Minibinder designs against a sensor histidine kinase

A phenylalanine on a loop beside a β-sheet was the landmark of this site on a sensor histidine kinase from Pseudomonadota. The binder was a helical protein of 66 residues. All structures and outcomes here were computed, so statements about binding are a model's predictions and not measurements.

Target sequence: ILTRSDPASADQMLGNLITYLRHSLPKTEDSPSTIGVELERTRAYLDIMKIRMGSRLQVQIEVPDYLKPVLFPSMMLQTLVENAIKHGLEPQTGGGTIWILARAHENNVALTVADDGRGFSVEGAGTGIGLRNVRERLRLAYGNTASFGIVANFPNGVAATINVPTTFIQGEHHA

Starting binder: MTREEARIEFILANQEFYKQMSEGGEMENYSEEEIMALLRAYLIEKLVEKGADYETAKEFVDERLS

Modelled complex:
């Protein structure tokens, strides 16, 4: 029935679901990722959510291209985005906007996910487990050279920022 | 600057304000009213540094902090 109504949209939804599932499944031993790769995964998820939420979801992404090769832990951006959608925007009648922003500052990159949805909710309600994992993984991977902070967004919503050292992927290139 | 650009700079400046206040270890020495007053001043200044006119920055910030 859905396929009969709009086959192009159904094909796009399936493609987005496959991309999302591929990136959500366990991977080989948490190989290092980059901001660019993580953003691509997040775009696929957001495309799915835009189909479900329609005009209730607005997305603004401002990540400079030169920061995309910066090393970044796998799934951390995705976790912040899922939290913003599921706990901030989906419960709010009119939905709202999610921002994904990156800025370099000295030797660090700050990656911020902000929403203008429901602000602070009951702590631990679905968000505590995922966010606790982010703090722990950052501590294990970066020690004291990375940080994670969550603050109120105004007039409402939440902004979460991960700071990591600016380290570019070396890949196949020789130093 | 556009309203979208101002919104982004507002979000980022808000995050930086609390990061600085937390790292300074002085957050508990201020009342909520005092912190909001400092935040307001900080946000206005940051928008002006990015090219916003002062009265426009003031209105933008007050609209969101009220």
């Amino acid at each position: 029935i859905l396929t009969r109504s709009d086959p192009a949209s159904a094909d796009q939804m399936l493609g987005n679901l496959i991309t999302y599932l591929r990136h959500s499944l366990p991977k080989t031993e948490d190989s290092p990722s980059t901001i660019g790769v993580e953003l691509e995964r997040t775009r696929a998820y957001l495309d799915i959510m835009k189909i479900r939420m329609g005009s209730r979801l607005q997305v603004q992404i401002e990540v400079p291209d030169y920061l995309k090769p910066v090393l970044f832990p796998s799934m951390m951006l995705q976790t912040l985005v899922e939290n913003a959608i599921k706990h901030g925007l989906e419960p709010q009648t009119g939905g709202g906007t999610i921002w994904i922003l990156a800025r370099a500052h000295e030797n660090n990159v700050a990656l911020t996910v902000a929403d203008d949805g429901r602000g602070f909710s009951v702590e631990g309600a679905g968000t505590g487990i995922g966010l606790r994992n982010v703090r722990e993984r950052l501590r294990l991977a970066y020690g004291n050279t990375a940080s994670f902070g969550i603050v109120a967004n105004f007039p409402n919503g939440v902004a979460a920022t991960i700071n990591v050292p600016t380290t570019f992927i070396q890949g196949e290139h020789h130093a | 600057m556009t309203r979208e650009e101002a919104r982004i700079e507002f979000i980022l400046a808000n995050q930086e304000f609390y990061k600085q206040m937390s790292e300074g270890g002085e957050m508990e020495n201020y009342s909520e009213e005092e912190i909001m007053a400092l935040l307001r001043a900080y946000l206005i200044e940051k928008l002006v540094e990015k090219g916003a006119d002062y009265e426009t920055a003031k209105e933008f910030v007050d609209e969101r902090l009220s």

That phenylalanine, the target's F154, was cupped by binder residues F10, N14, M36, L39 and L65. The binder's first helix lay along the sheet, with I8, I11 and L12 covering a hydrophobic patch formed by the target's W99, L101 and A114. Each design was built on the best one so far, called the incumbent, and compared with it. Substitutions always refer to the binder.

The first design carried E16Q, at a helix 1 glutamate with no steady target contact. The binder bearing it was predicted to engage the target about as tightly as the incumbent. Q16 only grazed the target's H105, so the charge at this marginal position seemed to matter little. The starting binder stayed the incumbent.

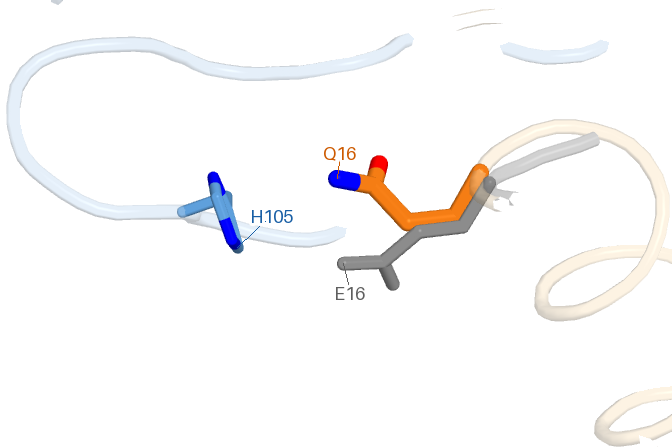
E16Q beside the target's H105, with the old side chain in gray, the new one in orange and target residues in blue. These views use one predicted model apiece and draw its polar contacts as dashes; the text counts only contacts that most of the models share.

R7E and Y18A came together in helix 1. R7 had rested on the target's W99 and hydrogen-bonded to the backbone of F154, while Y18 had leaned on V151. With the pair, predicted binding weakened greatly, and neither was kept. E7 merely brushed the target's Q60 and W99, A18 sat against V151, A152 and F154, and the binder's N14 lost its bond to the A152 backbone. Glutamate cannot donate a hydrogen bond as arginine does, a plausible cause, although Y18A may have contributed.

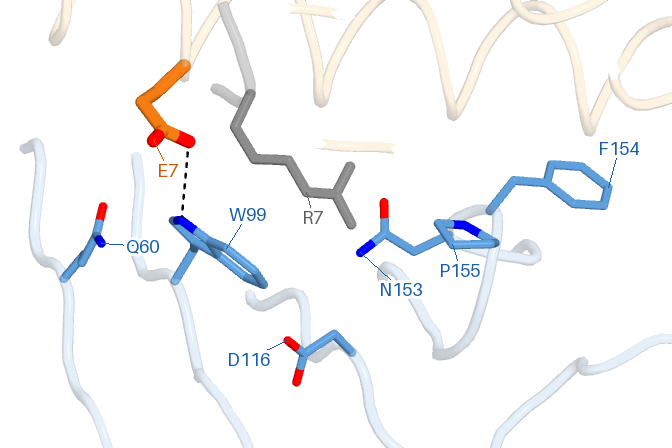
R7E among the target's Q60, W99, N153 and F154.

The next design combined I8T, F10W, I11E and L12M. I8 had touched the target's E62 and L101, F10 had met F154, I11 had covered W99, L101 and A114, and L12 had reached L101 and R103. With these made, recognition of the target was expected to deteriorate sharply, and the set was dropped. The model could not place the binder reliably. Burying a charge at position 11 was probably costly, but no single substitution could be blamed.

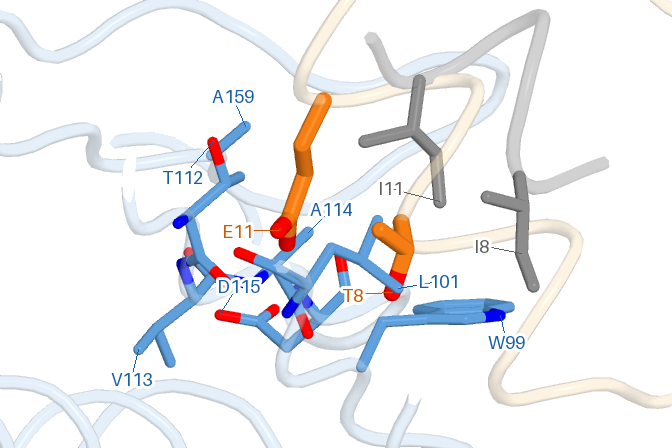
I11E and I8T laid onto the earlier design's pose, near the target's W99, L101 and A114.

E4K, Y18D, M27Y and E59A were tried as a group. In helix 1, E4 had skimmed the target's Q60 and Y18 had lain against V151; M27 in a loop and E59 in helix 3 had no regular partner. The predicted effect on binding was favorable, and this became the incumbent. K4 settled against Q60, and D18 kept the V151 contact while forming a salt bridge with the target's R135. The binder's K19 also came to rest on N163, whereas Y27 and A59 stayed clear. The new charge pair was an appealing explanation, though it was not tested alone.

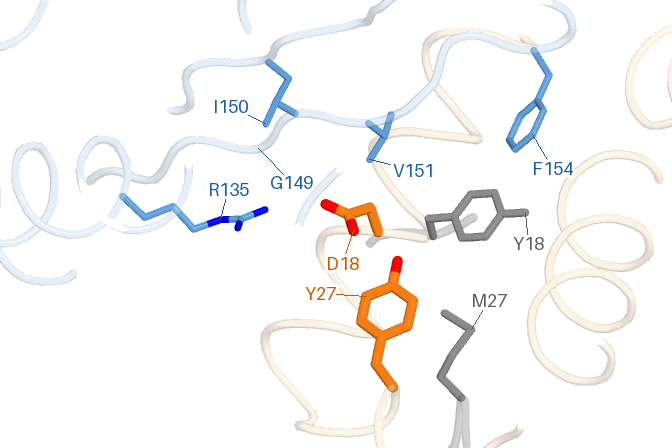
Y18D and M27Y, with the target's R135, V151 and F154.

E9G and F10W altered neighbors in helix 1, where E9 had formed a salt bridge with the target's R103 and F10 had pressed on F154. Computed binding deteriorated severely against the incumbent, which was retained. No dependable pose emerged. Glycine removes the charge and destabilizes helices, and tryptophan may have been too bulky beside F154; either could have been responsible.

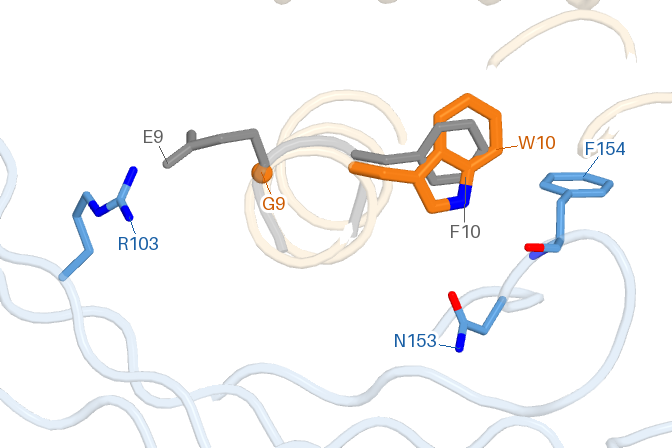
F10W and E9G laid onto the earlier design's pose, with the target's R103, N153 and F154.

E16Q was then tried on the current incumbent, in which E16 lightly touched the target's H105. Binding was predicted to be neither stronger nor weaker, and the substitution was not adopted. Q16 had no lasting contact, and the binder's K19 slipped off N163, apparently at little cost.

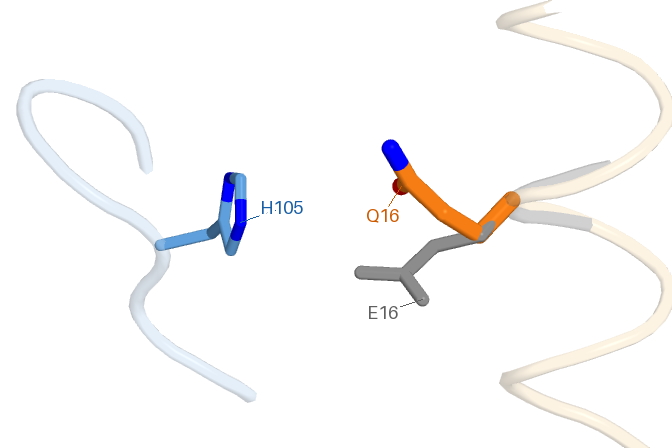
E16Q near the target's H105.

N14D changed the helix 1 asparagine that hydrogen-bonded to the backbone of the target's A152. The binder bearing it was predicted to hold the target far less tightly than the incumbent, so N14 stayed. D14 made only glancing contact with the target's V151 through F154. Aspartate is nearly the same shape but lacks the amide NH2, which suggested that the backbone here needed a hydrogen-bond donor and tolerated a negative charge poorly.

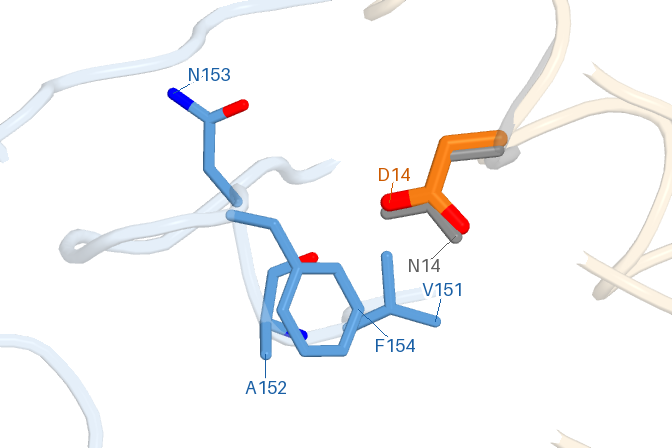
N14D beside the target's V151, A152, N153 and F154.

R64D lay in helix 3, where the arginine had rested against the target's P155. With it, modelled binding weakened, and the incumbent stood. D64 scarcely reached F154 and P155, and the binder's Q15 and K19 lost their contacts with T161 and N163. The short aspartate probably could not cover the proline ring as arginine's long side chain had.

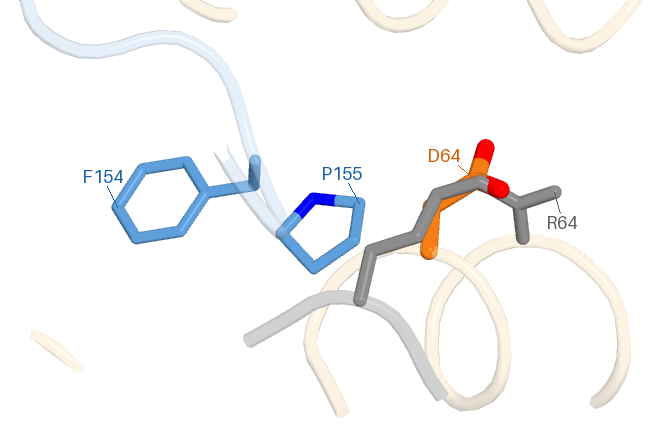
R64D next to the target's F154 and P155.

K4F replaced the lysine near the start of helix 1 that lay against the target's Q60. Recognition was expected to deteriorate with this substitution, and it was discarded. F4 hardly met Q60, and the contacts with T161 and N163 again disappeared. A rigid, nonpolar ring seemed a poorer match for this polar spot than a flexible, charged side chain.

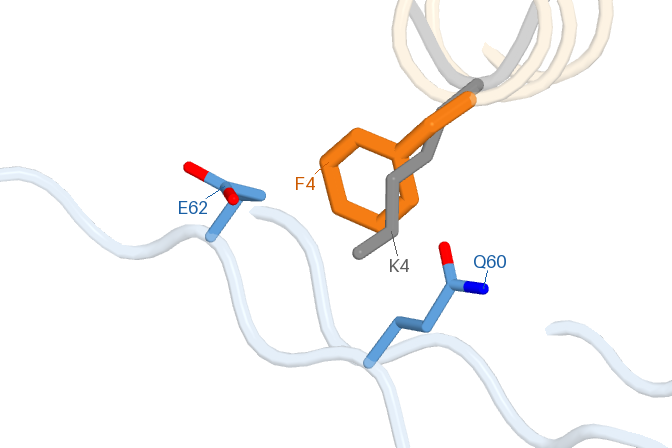
K4F near the target's Q60 and E62.

E9L, L12I, D18P and K19R were made together along helix 1. E9 had paired with the target's R103, L12 had touched L101, D18 had engaged R135 and V151, and K19 had met N163. Their predicted effect was strongly detrimental, and none was carried forward. The binder's placement became uncertain. Proline may have distorted the helix, and leucine could not keep the R103 salt bridge, but the contributions could not be separated.

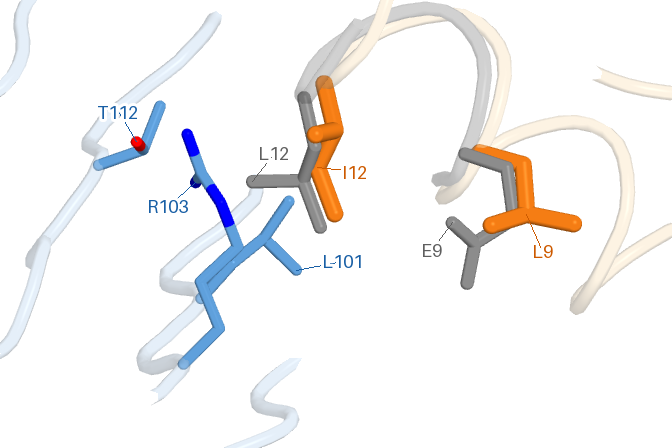
L12I and E9L, with the target's L101, R103 and T112.

K19Y changed only the helix 1 lysine lying against the target's N163. Computed binding improved, and the design became the incumbent. Y19 had the same partner, so the contacts did not explain the gain. A flat ring may simply have covered that part of the sheet better than a mobile lysine.

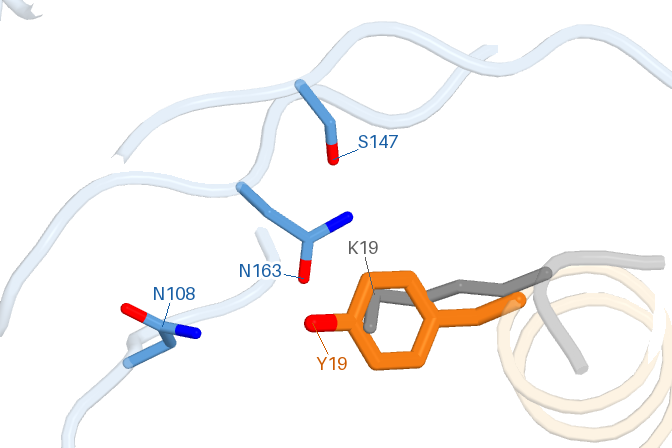
K19Y with the target's N108, S147 and N163.

Q20E added a negative charge at a helix 1 position with no steady partner on the target. The expected result was binding of much the same strength, and Q20 was retained. E20 also stayed out of contact, which probably explained the indifference.

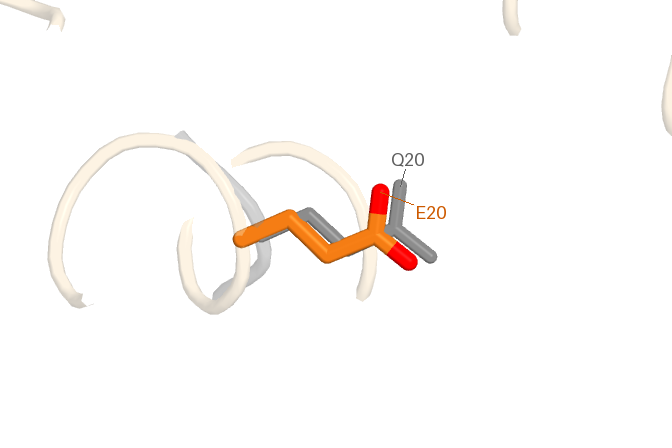
Q20E, with no target residue close enough to be drawn.

E16Q was next paired with D18S. In this incumbent, E16 grazed the target's H105, and D18 lay against V151 but no longer showed the R135 salt bridge. The binder bearing both was predicted to engage the target much less tightly, and was set aside. Q16 lost touch with H105, S18 still met V151, and the binder's R7 lost a hydrogen bond to N153. Because E16Q alone had been neutral in earlier backgrounds, D18S was the likelier cause. A negative charge in the vicinity of R135 may have helped even without a steady bridge.

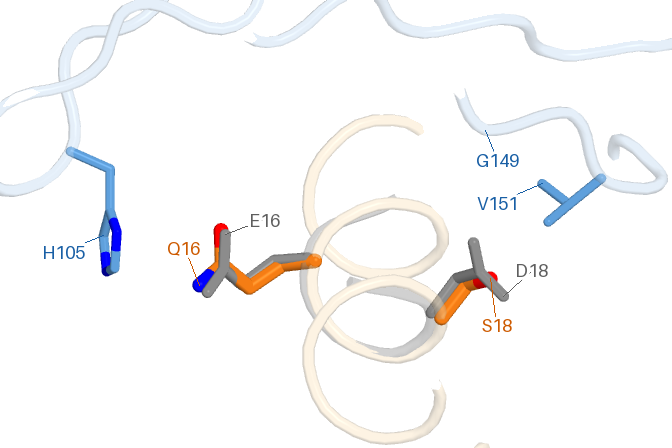
D18S and E16Q, with the target's H105, G149 and V151.

I8T was tested alone, at the helix 1 isoleucine that touched the target's E62 and L101. With it, predicted binding weakened greatly, so I8 remained. T8 kept contact with L101 and gained a hydrogen bond to Q60, but left E62. The new bond apparently could not repay the loss of nonpolar bulk beside the hydrophobic patch, and threonine also favors helices less.

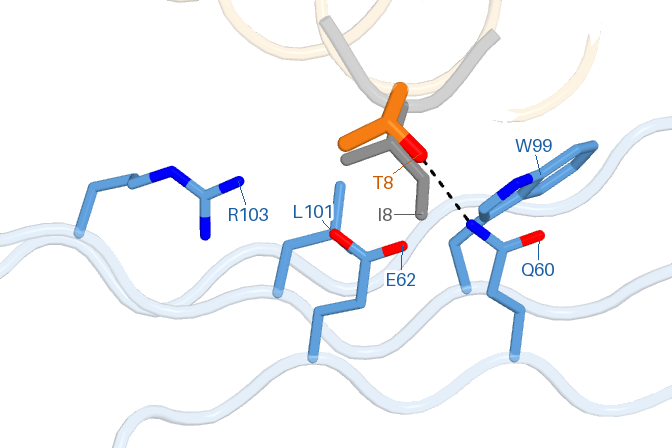
I8T among the target's Q60, E62, W99 and L101.

K4E and Q15A came together in helix 1, the former restoring the starting residue. K4 had rested on the target's Q60, and Q15 on T161. With both made, recognition was expected to improve, and this design became the incumbent. E4 hydrogen-bonded to Q60, while A15 only brushed T112 and T161. The gain could have come from that bond, from a small, helix-favoring alanine fitting more easily over the sheet, or from both.

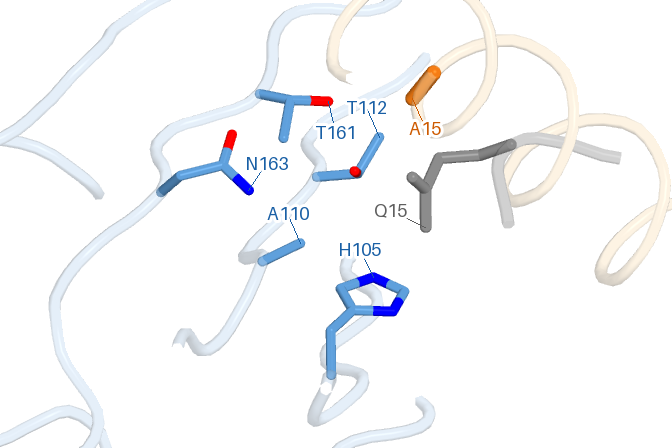
Q15A with the target's H105, T112, T161 and N163.

E9A and Y19G shortened two helix 1 side chains, the salt-bridge partner of the target's R103 and the ring against N163. The modelled effect on binding was detrimental, and both were dropped. Neither new residue kept a steady contact, and the binder's E16 came away from H105. Either lost interaction, or the flexibility of glycine, could have accounted for the decline.

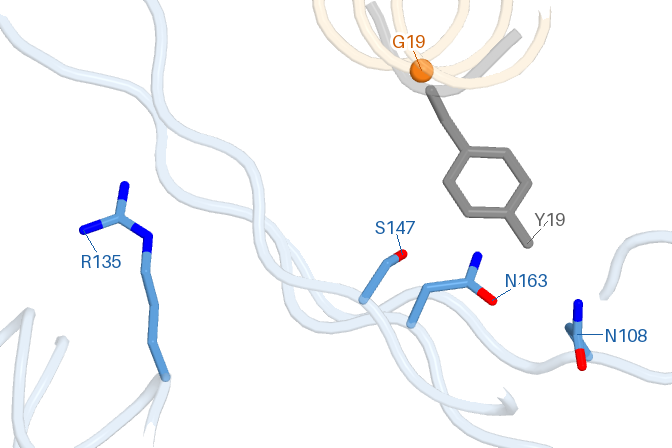
Y19G with the target's N108, R135, S147 and N163.

E23Y replaced a glutamate late in helix 1 that had no consistent target contact. Computed binding deteriorated sharply, and the incumbent was kept. The model found no trustworthy pose, and the contacts offered no explanation. Lost attraction to the target's nearby R139, or a disturbance of the binder's own fold, were only guesses.

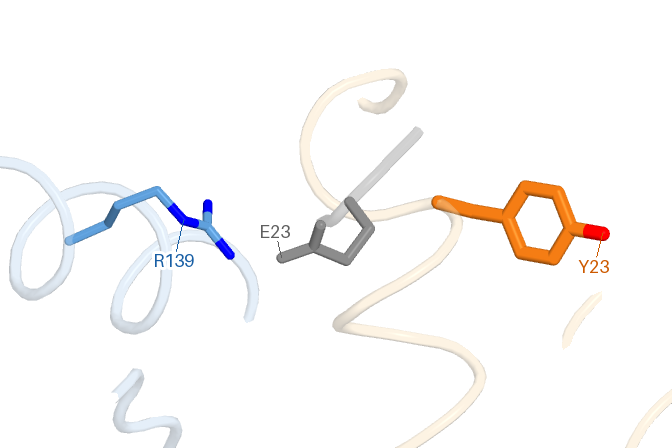
E23Y laid onto the earlier design's pose, near the target's R139.

A15E put a glutamate in place of the helix 1 alanine that skimmed the target's T112 and T161. Its predicted effect was much weaker binding, and A15 was retained. This was despite E15 forming a salt bridge with R135 and lying against T161, and the binder's Y19 hydrogen-bonding to N108. Since glutamine had been tolerated here, the cost of partly burying a charge against the sheet seemed a better explanation than size alone.

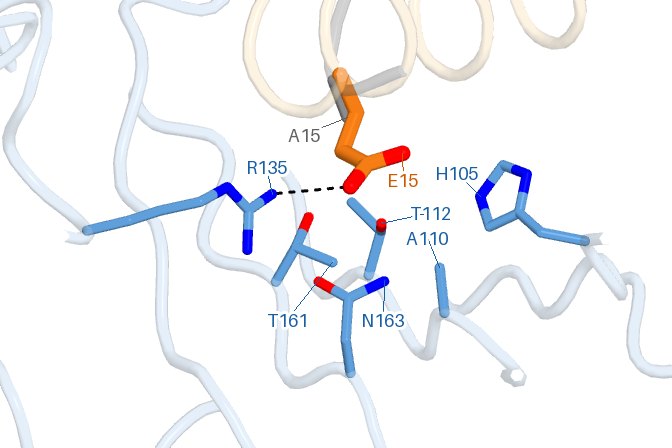
A15E among the target's T112, R135, T161 and N163.

The best design overall was the one produced by K4E and Q15A. It differed from the start by Q15A, Y18D, K19Y, M27Y and E59A, had a confidently modelled interface, and was predicted to bind far better.

Final binder: MTREEARIEFILANAEFDYQMSEGGEYENYSEEEIMALLRAYLIEKLVEKGADYETAKAFVDERLS

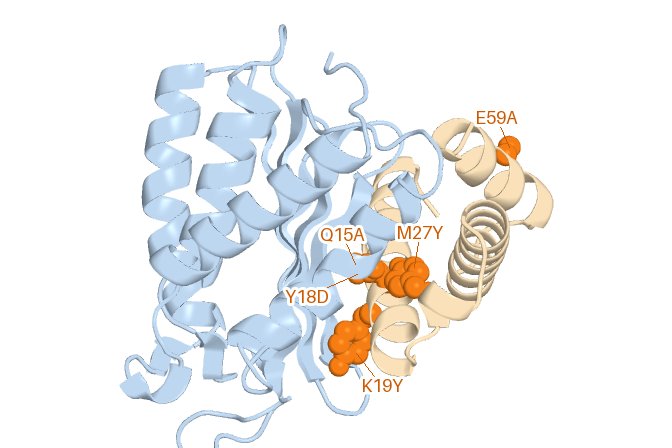
The final complex, with the target in pale blue, the binder in pale orange and side chains that differ from the start as orange spheres.

The predictions favored a binder whose first helix covered the target's W99, L101 and A114 with aliphatic side chains at positions 8, 11 and 12, though only I8 was tested alone. Around the target's F154 and P155, they favored keeping F10, M36 and L65 as a hydrophobic cup and the long R64 over the proline. Hydrogen-bond donors suited the neighboring backbone, above all N14 at A152 and probably R7 at F154.

Around that core, the preferred designs had a flexible polar residue at position 4 for the target's Q60, glutamate at 9 for R103, alanine at 15 over T161, aspartate at 18 near V151 and R135, and tyrosine at 19 against N163. Of these, only Y19 was isolated as a gain. Positions 16 and 20 accepted swaps between glutamate and glutamine. The predictions argued against a negative charge at 14, 15 or 64, threonine at 8, an aromatic ring at 4 or 23 and, less certainly, glycine or proline within helix 1. Neither an added hydrogen bond nor an added salt bridge guaranteed better predicted binding.